# Shaping an antibody against a plant receptor kinase domain

The surface this antibody covers is mostly helical, with hydrophobic side chains lying among charged and polar ones. It belongs to a Gnk2-homologous domain of cysteine-rich receptor-like protein kinase 25 from Arabidopsis thaliana.

Target sequence: IRPGVFLTNKQNITENQVSRFNESLPALLIDVAVKAALSSRKFATEKANFTVFQTIYSLVQCTPDLTNQDCESCLRQVINYLPRCCDRSVGGRVIAPSCSFRYELYPF

Starting antibody Fv: VH: EVQLVESGAEVKKPGSSVKVSCKASGYDFTEYTIHWVRQAPGQGLEWMGGIQPEDGTTYYAQKFQGRVTITADESTSTAYMELSSLRSEDTAVYYCARGLSRRYSYGIVWGQGTTVTVSS VL: QSALTQPASVSGSLGQSVTISCTGTSSDVGLFLNFSWYQQHPGKAPNLMIYEFFTRSGVSNRFSGSKSGNTASLTISGLQAEDEADYYCSSSVRITRLVFGGGTKLTVL

Modelled complex:
Amino acid sequence: IRPGVFLTNKQNITENQVSRFNESLPALLIDVAVKAALSSRKFATEKANFTVFQTIYSLVQCTPDLTNQDCESCLRQVINYLPRCCDRSVGGRVIAPSCSFRYELYPF
Amino acid sequence: EVQLVESGAEVKKPGSSVKVSCKASGYDFTEYTIHWVRQAPGQGLEWMGGIQPEDGTTYYAQKFQGRVTITADESTSTAYMELSSLRSEDTAVYYCARGLSRRYSYGIVWGQGTTVTVSS
Amino acid sequence: QSALTQPASVSGSLGQSVTISCTGTSSDVGLFLNFSWYQQHPGKAPNLMIYEFFTRSGVSNRFSGSKSGNTASLTISGLQAEDEADYYCSSSVRITRLVFGGGTKLTVL
């Protein structure tokens, strides 16, 4: 799977929070990917507390024609682009033909 | 600050049961799975089962189905693994591990292990 | 009958690179899309190093994971004496099924 579009926020996580963010964000995205794959609508949202004042919000989706397994596989593949697309960014979107993810530090 | 503290070592006779506890601290107990993994002396890691503490849903490895019971007590943030009909082959170190999320089993935090010795 | 096969041992010299393989065999092929790697020193609990293709925060970037088909690989570059340990691959379907490979003993020469 090759994504068609990467969109990233130019603002980065503060250096002293990068280690925590790099553990929290992939965990959140993998979790919501499983939730979406099991959903009949093939999309899901989820949030994770990041700091006392910051919450990571996420949305993932697959085209509705995908099976549970194909949706999960697509989402996992695009999430693997996090280090390439979105290193330390406070927000990002990766869009592939059959699935996409988005995360931000604000509700959307 | 995230910690899993297991109960102490046990010496058991064949045919008896053992119940190992795993007390979690430093995080929301209901947000993450707990898994039990054992390791016999000189052997590899063997997954026994896991639990989602929020709703109590459990899953067991086929090898242990019928002998293992995994439970969680949300009020004390403690998971338990009980293994019955013990045999000498059950001599092992028993680890609890916290998953990466409520839906995934990657063992990101581990207890120090509980040695269970089964001898006659 | 393990669903994940690892070599029993590998060795490498200080400063070199080694690769440890992990091959999945299962009728649930799609369920082995997520490999992880654990390091275990004697007398210690396992330590998660790689989950999927992410190096866990705080783990040296000398450790990297990759996958081709049903085979995952852990590569350790710039070998150090402290890397001598047992290494386990693992694969899972959420929490319903988790398997470990048999483990690989890494010896640093």
């Amino acid at each position: 799977i090759r994504p068609g579009v990467f969109l990233t926020n130019k603002q980065n996580i503060t250096e002293n929070q990068v280690s925590r963010f790099n553990e929290s964000l992939p965990a959140l995205l993998i979790d919501v990917a499983v939730k979406a794959a099991l959903s009949s609508r093939k999309f899901a949202t989820e949030k994770a507390n990041f700091t006392v004042f910051q919450t990571i919000y996420s949305l993932v989706q697959c085209t509705p024609d995908l099976t549970n397994q194909d949706c999960e596989s697509c989402l996992r593949q695009v999430i693997n682009y996090l280090p390439r697309c979105c290193d330390r960014s406070v927000g990002g979107r990766v869009i592939a033909p059959s699935c996409s993810f988005r995360y931000e530090l604000y509700p959307f | 600050e995230v910690q899993l503290v297991e109960s102490g070592a046990e010496v058991k006779k064949p045919g008896s049961s053992v119940k190992v506890s795993c007390k979690a601290s430093g995080y929301d107990f209901t947000e993450y799975t707990i898994h039990w993994v054992r390791q016999a002396p000189g052997q590899g890691l063997e997954w026994m089962g896991g639990i989602q503490p929020e709703d109590g849903t459990t899953y067991y490895a086929q090898k242990f189905q019928g002998r293992v019971t995994i439970t969680a007590d949300e009020s004390t943030s403690t998971a338990y693994m009980e293994l019955s009909s013990l045999r000498s082959e059950d001599t092992a170190v028993y680890y609890c591990a916290r998953g990466l999320s409520r839906r995934y089993s990657y063992g990101i935090v581990w207890g120090q292990g509980t040695t269970v010795t089964v001898s006659s | 009958q393990s669903a994940l096969t690892q070599p029993a041992s590998v060795s490498g010299s200080l400063g070199q690179s080694v690769t440890i393989s992990c091959t999945g065999t299962s009728s649930d092929v799609g369920l082995f899309l997520n490999f992880s790697w654990y390091q275990q020193h004697p007398g210690k609990a396992p330590n998660l190093m790689i989950y999927e293709f992410f190096t866990r925060s705080g783990v040296s970037n000398r450790f990297s994971g990759s996958k081709s088909g049903n085979t995952a690989s852990l590569t350790i570059s710039g070998l150090q004496a402290e890397d001598e340990a047992d290494y386990y691959c693992s694969s899972s379907v959420r929490i319903t099924r988790l398997v470990f490979g048999g483990g690989t003993k890494l010896t640093v020469l």

Every structure and outcome here is computed, not measured in an assay. Binder residues are marked HC (heavy chain) or LC (light chain), and unmarked residues are the target's. Numbering runs sequentially along each chain. Each design is built on, and compared with, the best so far, called the reference.

## 1. LC N34I and LC R94N

The starting antibody has no reliable pose, so the contacts of LC N34 (CDR-L1) and LC R94 (CDR-L3) are unknown. What do these edits do to the interaction?

Result: Nothing notable is predicted, and the start remains the reference. The pose is still too uncertain to interpret.

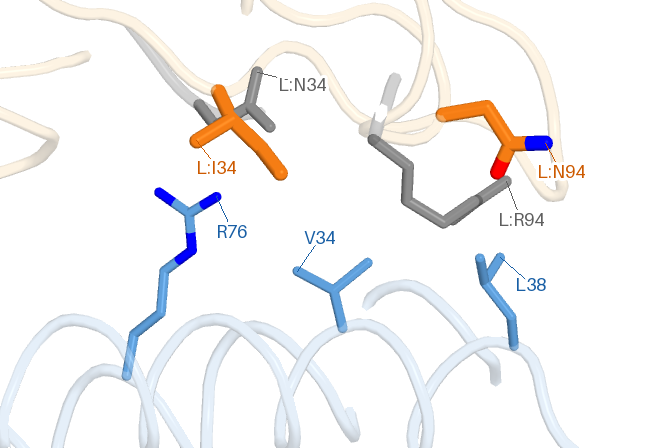
LC N34I and LC R94N near target V34, L38 and R76, with the old binder overlaid on the new pose; old side chains are gray, new ones orange and target residues blue. Here and below, any dashes link polar atoms that lie close in one sampled model; the text goes by what most predictions agree on, which may be fewer bonds.

## 2. LC S57P

LC S57, in CDR-L2, likewise has no known contacts. Does a proline here at least match the reference?

Result: Yes, it surpasses it in predicted binding and becomes the reference. A credible pose appears, with LC P57 against target S19, N22 and E23. Proline restricts the backbone and may steady the loop in this setting.

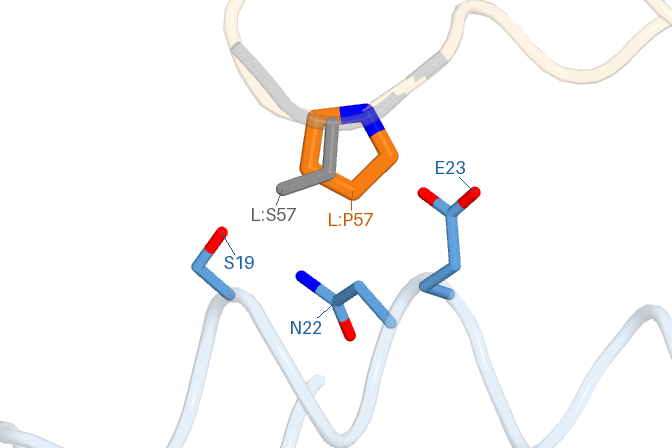
LC S57P beside target S19, N22 and E23.

## 3. LC F54Q

LC F54, in CDR-L2, rests on target P26, I30, I79 and L82. Would glutamine be worth keeping?

Result: No, predicted binding declines sharply, and the pose becomes uncertain. A polar amide is probably a poor substitute for an aromatic ring on this hydrophobic patch.

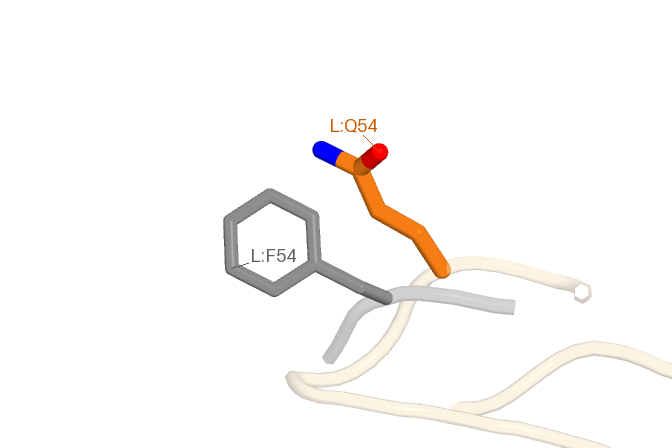
LC F54Q, with the old binder overlaid and no target residue close enough to draw.

## 4. LC P57H

LC P57 lies against target S19, N22 and E23. Does binding go down with histidine in its place?

Result: Yes, it is predicted to drop steeply. The antibody can no longer be placed reliably. Histidine may be too bulky here, though there are no contacts to confirm this.

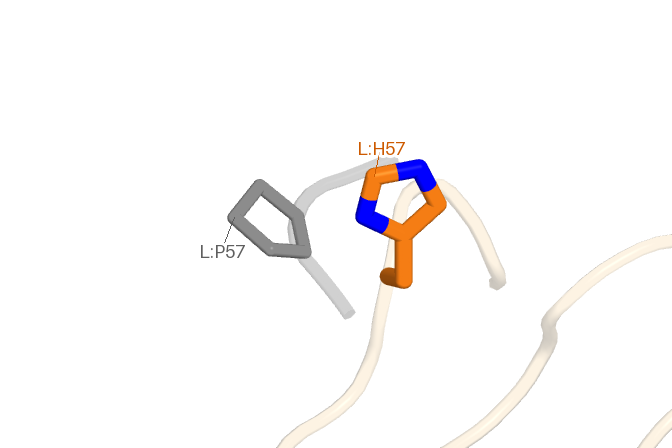
LC P57H, with the old binder overlaid and no target residue in range.

## 5. HC Y104V

HC Y104, in CDR-H3, touches target I30, V34 and R76, and hydrogen-bonds to R76. In what direction, if any, does valine move binding?

Result: Far upward in the prediction, making this the reference. HC V104 keeps only the contact with I30. A compact hydrophobic side chain may let the surrounding loops seat better, outweighing the lost hydrogen bond.

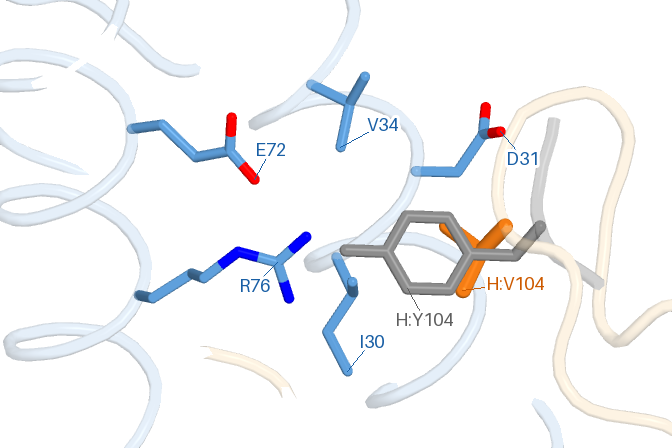
HC Y104V with target I30, D31, V34, E72 and R76.

## 6. LC I95F

LC I95, in CDR-L3, only grazes target L38. Will phenylalanine let the binder engage more strongly?

Result: No, modelled binding is about as strong, and the reference stands. The ring reaches V34, L38 and E72, and HC Y106 gains a hydrogen bond to R76. The contacts do not explain why these additions bring no benefit.

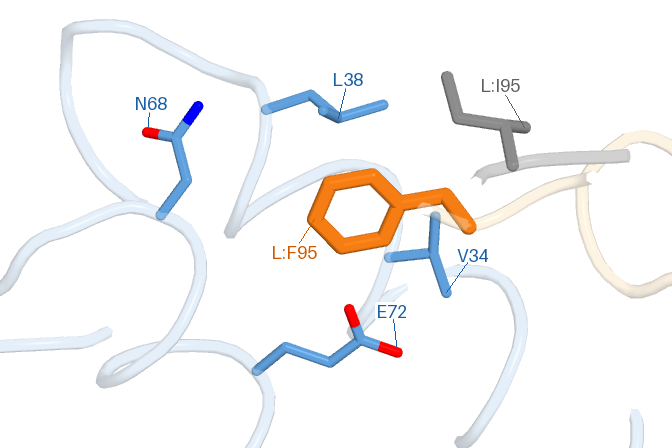
LC I95F with target V34, L38, N68 and E72.

## 7. LC F54I

LC F54 now covers target P26, I30, I79, L82 and P83. What does isoleucine do to the interaction?

Result: It greatly loosens the predicted interaction. LC I54 holds no stable contact, and the pose shifts. LC Y51 leaves P26 and I30, while HC R102 gains bonds to D31 and E46. Hydrophobicity alone seems insufficient: the patch probably needs the reach and flat face of the ring.

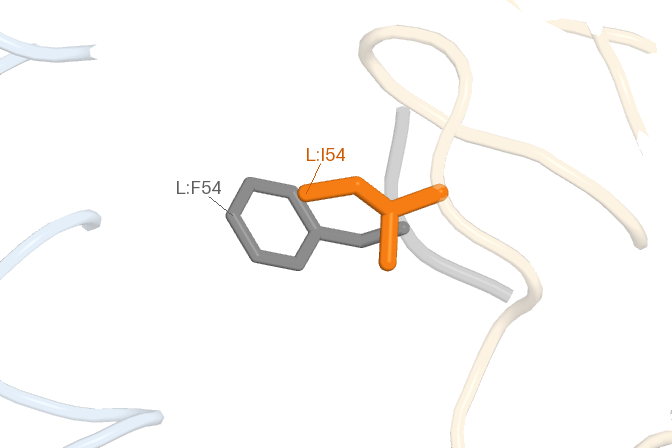
LC F54I, with the old binder overlaid and no target residue near enough to show.

## 8. HC S101N and HC V104F

In CDR-H3, HC S101 touches and hydrogen-bonds to target D31, while HC V104 meets I30. Is the edited pair at least as good as the reference?

Result: No, it is predicted to fall far short. HC N101 bonds to the backbone of A27, and HC F104 spreads over I30, D31 and V34. HC R103 loses its backbone hydrogen bond to D31, and its salt bridge with E46 passes to HC R102. Added bulk may disturb the loop, but either edit could be responsible.

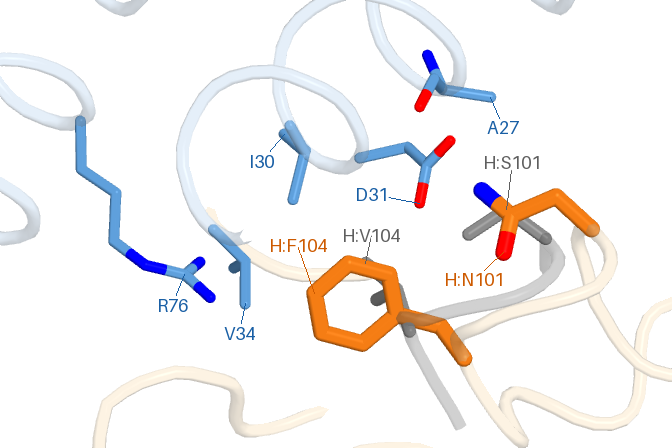
HC S101N and HC V104F with target A27, I30, D31, V34 and R76.

## 9. LC N34D and LC P57R

LC N34 leans on target R76, and LC P57 on S19, N22 and E23. Would these charged replacements be worth adopting?

Result: No, computed binding declines. LC D34 forms a salt bridge with R76 but sits near the similarly charged E72. LC R57 contacts R20 and E23, while LC R56 loses its salt bridge with E23. Repulsion and the lost bridge may outweigh the gains, though the edits cannot be separated.

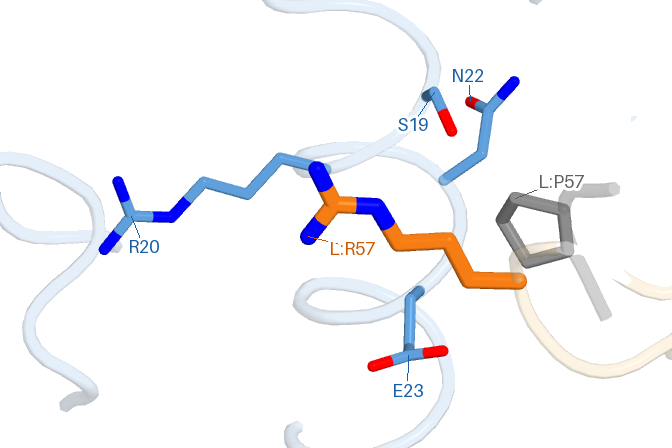
LC P57R with target S19, R20, N22 and E23.

## 10. HC R102K and HC V104Y

HC R102, in CDR-H3, just brushes target D31, and HC V104 rests on I30. Does binding fall after these edits?

Result: Yes, predicted binding falls a long way. HC K102 skims D31 and E46, and HC Y104 regains its hydrogen bond to R76. However, HC L100 leaves A27, HC R103 leaves V34 and LC F53 leaves N80. Design 5 makes tyrosine the likelier cause, although lysine may contribute.

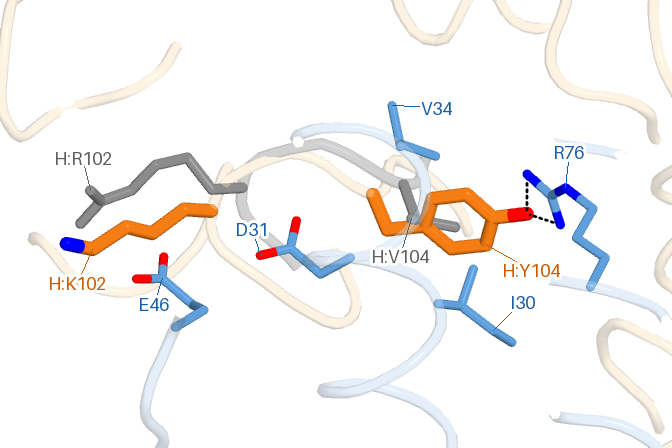
HC R102K and HC V104Y with target I30, D31, V34, E46 and R76.

## 11. LC P57S

This edit restores serine where LC P57 meets target S19, N22 and E23. Which way, if any, does binding move?

Result: It stays about level in the prediction, and the reference keeps proline. LC S57 hydrogen-bonds to S19 and touches E23. New contacts elsewhere with Q69 and R76 may offset the lost salt bridge between LC R56 and E23. Proline apparently matters less once HC V104 is present.

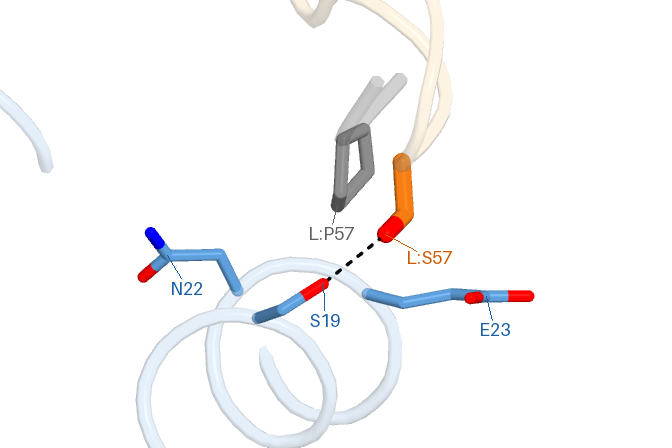
LC P57S with target S19, N22 and E23.

## 12. LC V93T

LC V93, in CDR-L3, makes no lasting contact with the target. Will threonine make the binder hold more strongly?

Result: No, expected binding is about the same, and the edit is left out. Threonine also stays off the target, which probably explains the indifference, although LC E52 loses contact with I30.

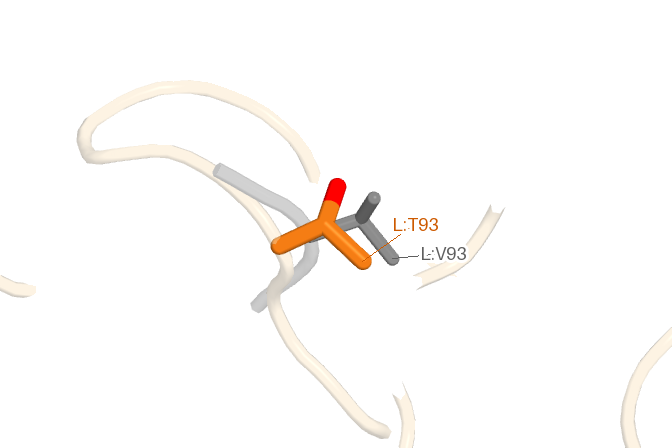
LC V93T, with no target residue close enough to draw.

## 13. LC R56H

LC R56, in CDR-L2, forms a salt bridge with target E23. How does histidine affect the interaction?

Result: It loosens the modelled interaction. LC H56 scarcely reaches E23, and LC P57 slips off N22. Shorter and mostly neutral, histidine probably cannot replace the charge pair, and gains at E46, Q69 and E72 do not compensate.

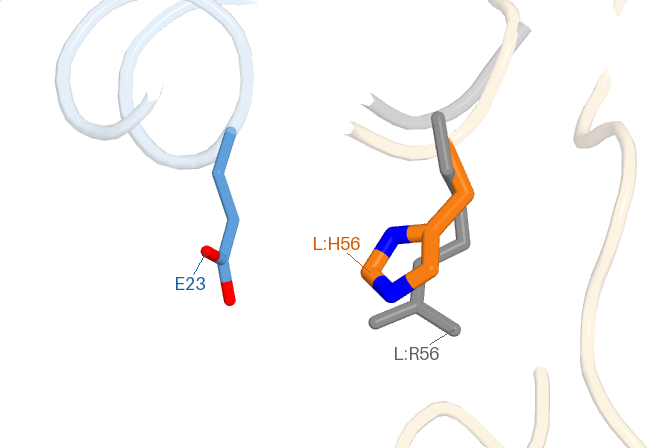
LC R56H beside target E23.

## 14. HC L100I and LC P57Y

HC L100, in CDR-H3, sits on target A27, and LC P57 on S19, N22 and E23. Does this design clear the bar set by the reference?

Result: No, its predicted binding falls far below. HC I100 still meets A27, but LC Y57 touches only E23. The pose shifts, and LC Y51 and LC F54 leave P26. A bulky ring at LC position 57 is the likelier cause given design 4, though it is not isolated here.

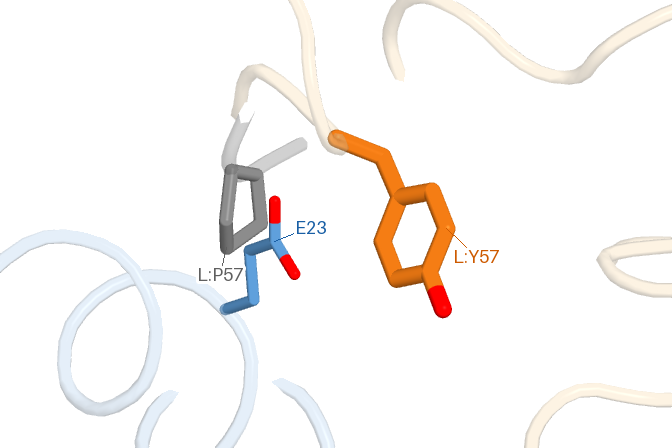
LC P57Y beside target E23, with the old binder overlaid.

## 15. LC N34V and LC F53M

LC N34 contacts target R76, and LC F53, in CDR-L2, contacts N80. Are these edits worth keeping?

Result: Not especially; computed binding barely changes, so the reference stays. Both new side chains keep the same partners, suggesting tolerant positions. The salt bridge from LC R56 to E23 disappears, while HC R102 gains one with E46.

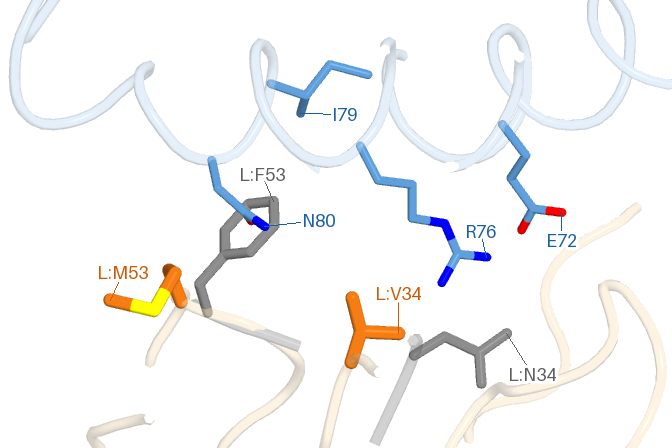
LC N34V and LC F53M with target E72, R76, I79 and N80.

## 16. HC T57D and LC L33Q

HC T57, in CDR-H2, has no consistent target contact, while LC L33, in CDR-L1, rests on S73. Does binding go down with these edits?

Result: No, it is predicted to rise instead, and both edits enter the reference. HC D57 stays off the target, and LC Q33 lightly touches Q69 and S73. LC R94 gains contact with V34 and a salt bridge with E72. The benefit may therefore be indirect, and neither edit can claim it alone.

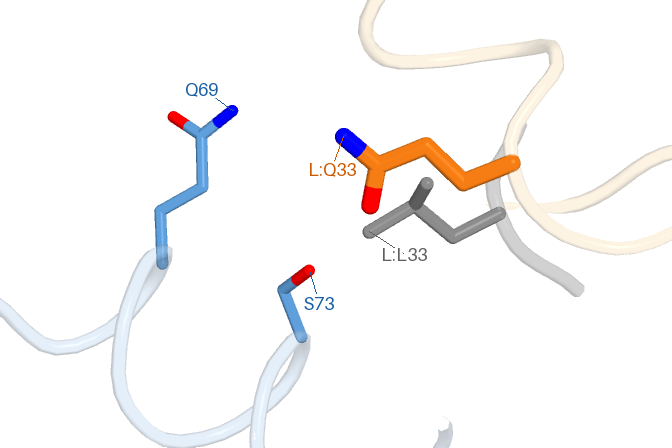
LC L33Q with target Q69 and S73.

## 17. LC E52I

LC E52, in CDR-L2, forms a salt bridge with target R76. In what direction, if any, does isoleucine take binding?

Result: Predicted binding stays roughly put, and the reference is unchanged. LC I52 settles on I30 as the pose shifts. LC Y51 and LC F54 lose hydrophobic contacts while CDR-H3 gains contacts with D31, perhaps an even trade.

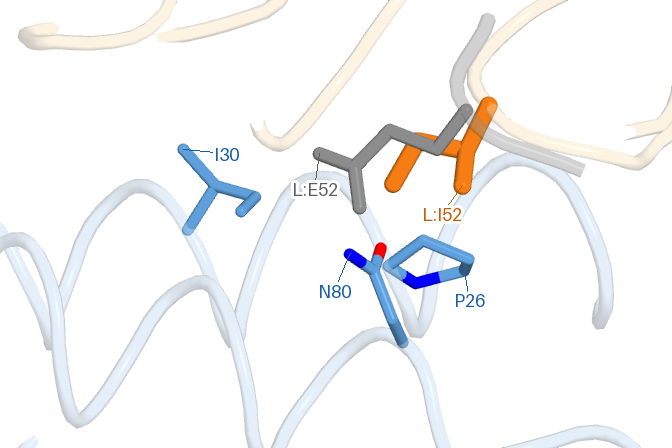
LC E52I with target P26, I30 and N80, with the old binder overlaid.

## What this target wants from a binder

The best overall is design 16, which carries HC T57D, HC Y104V, LC L33Q and LC S57P. It has a confidently modelled interface and is predicted to bind far better than the start.

Final sequence: VH: EVQLVESGAEVKKPGSSVKVSCKASGYDFTEYTIHWVRQAPGQGLEWMGGIQPEDGDTYYAQKFQGRVTITADESTSTAYMELSSLRSEDTAVYYCARGLSRRVSYGIVWGQGTTVTVSS VL: QSALTQPASVSGSLGQSVTISCTGTSSDVGLFQNFSWYQQHPGKAPNLMIYEFFTRPGVSNRFSGSKSGNTASLTISGLQAEDEADYYCSSSVRITRLVFGGGTKLTVL

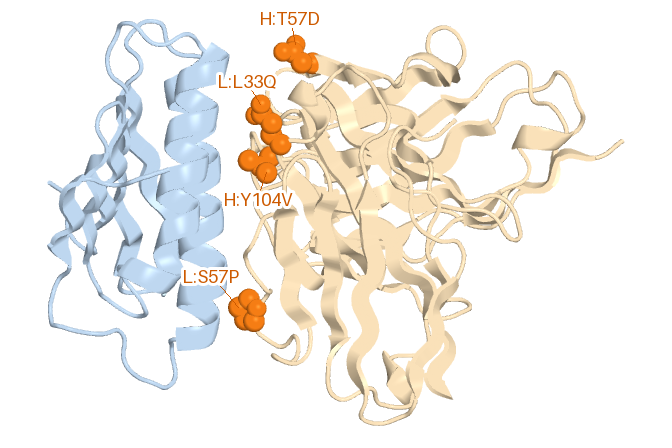
The final complex, with the target pale blue, the binder pale orange and side chains that differ from the start as orange spheres.

The predictions favor an interface carried mainly by CDR-L2 and CDR-H3. Phenylalanine at LC position 54 covers the hydrophobic patch of P26, I30, I79, L82 and P83, supported by framework residue LC Y51. Compact side chains suit the positions on either side: valine at HC position 104, against I30, and proline at LC position 57, where serine does about as well once that valine is present.

Around this core, the favored design matches the target's polar groups. HC S101 hydrogen-bonds to D31, HC R103 pairs with D31 and E46, LC R56 with E23, and LC R94 with E72. LC E52 pairs with R76 but appears replaceable, as do LC N34 and LC F53.

The predictions argue against removing the ring of LC F54, trading LC R56 for histidine, or placing bulky side chains at HC position 104 or LC position 57. They favor side chains that fit over those that merely touch more of the target.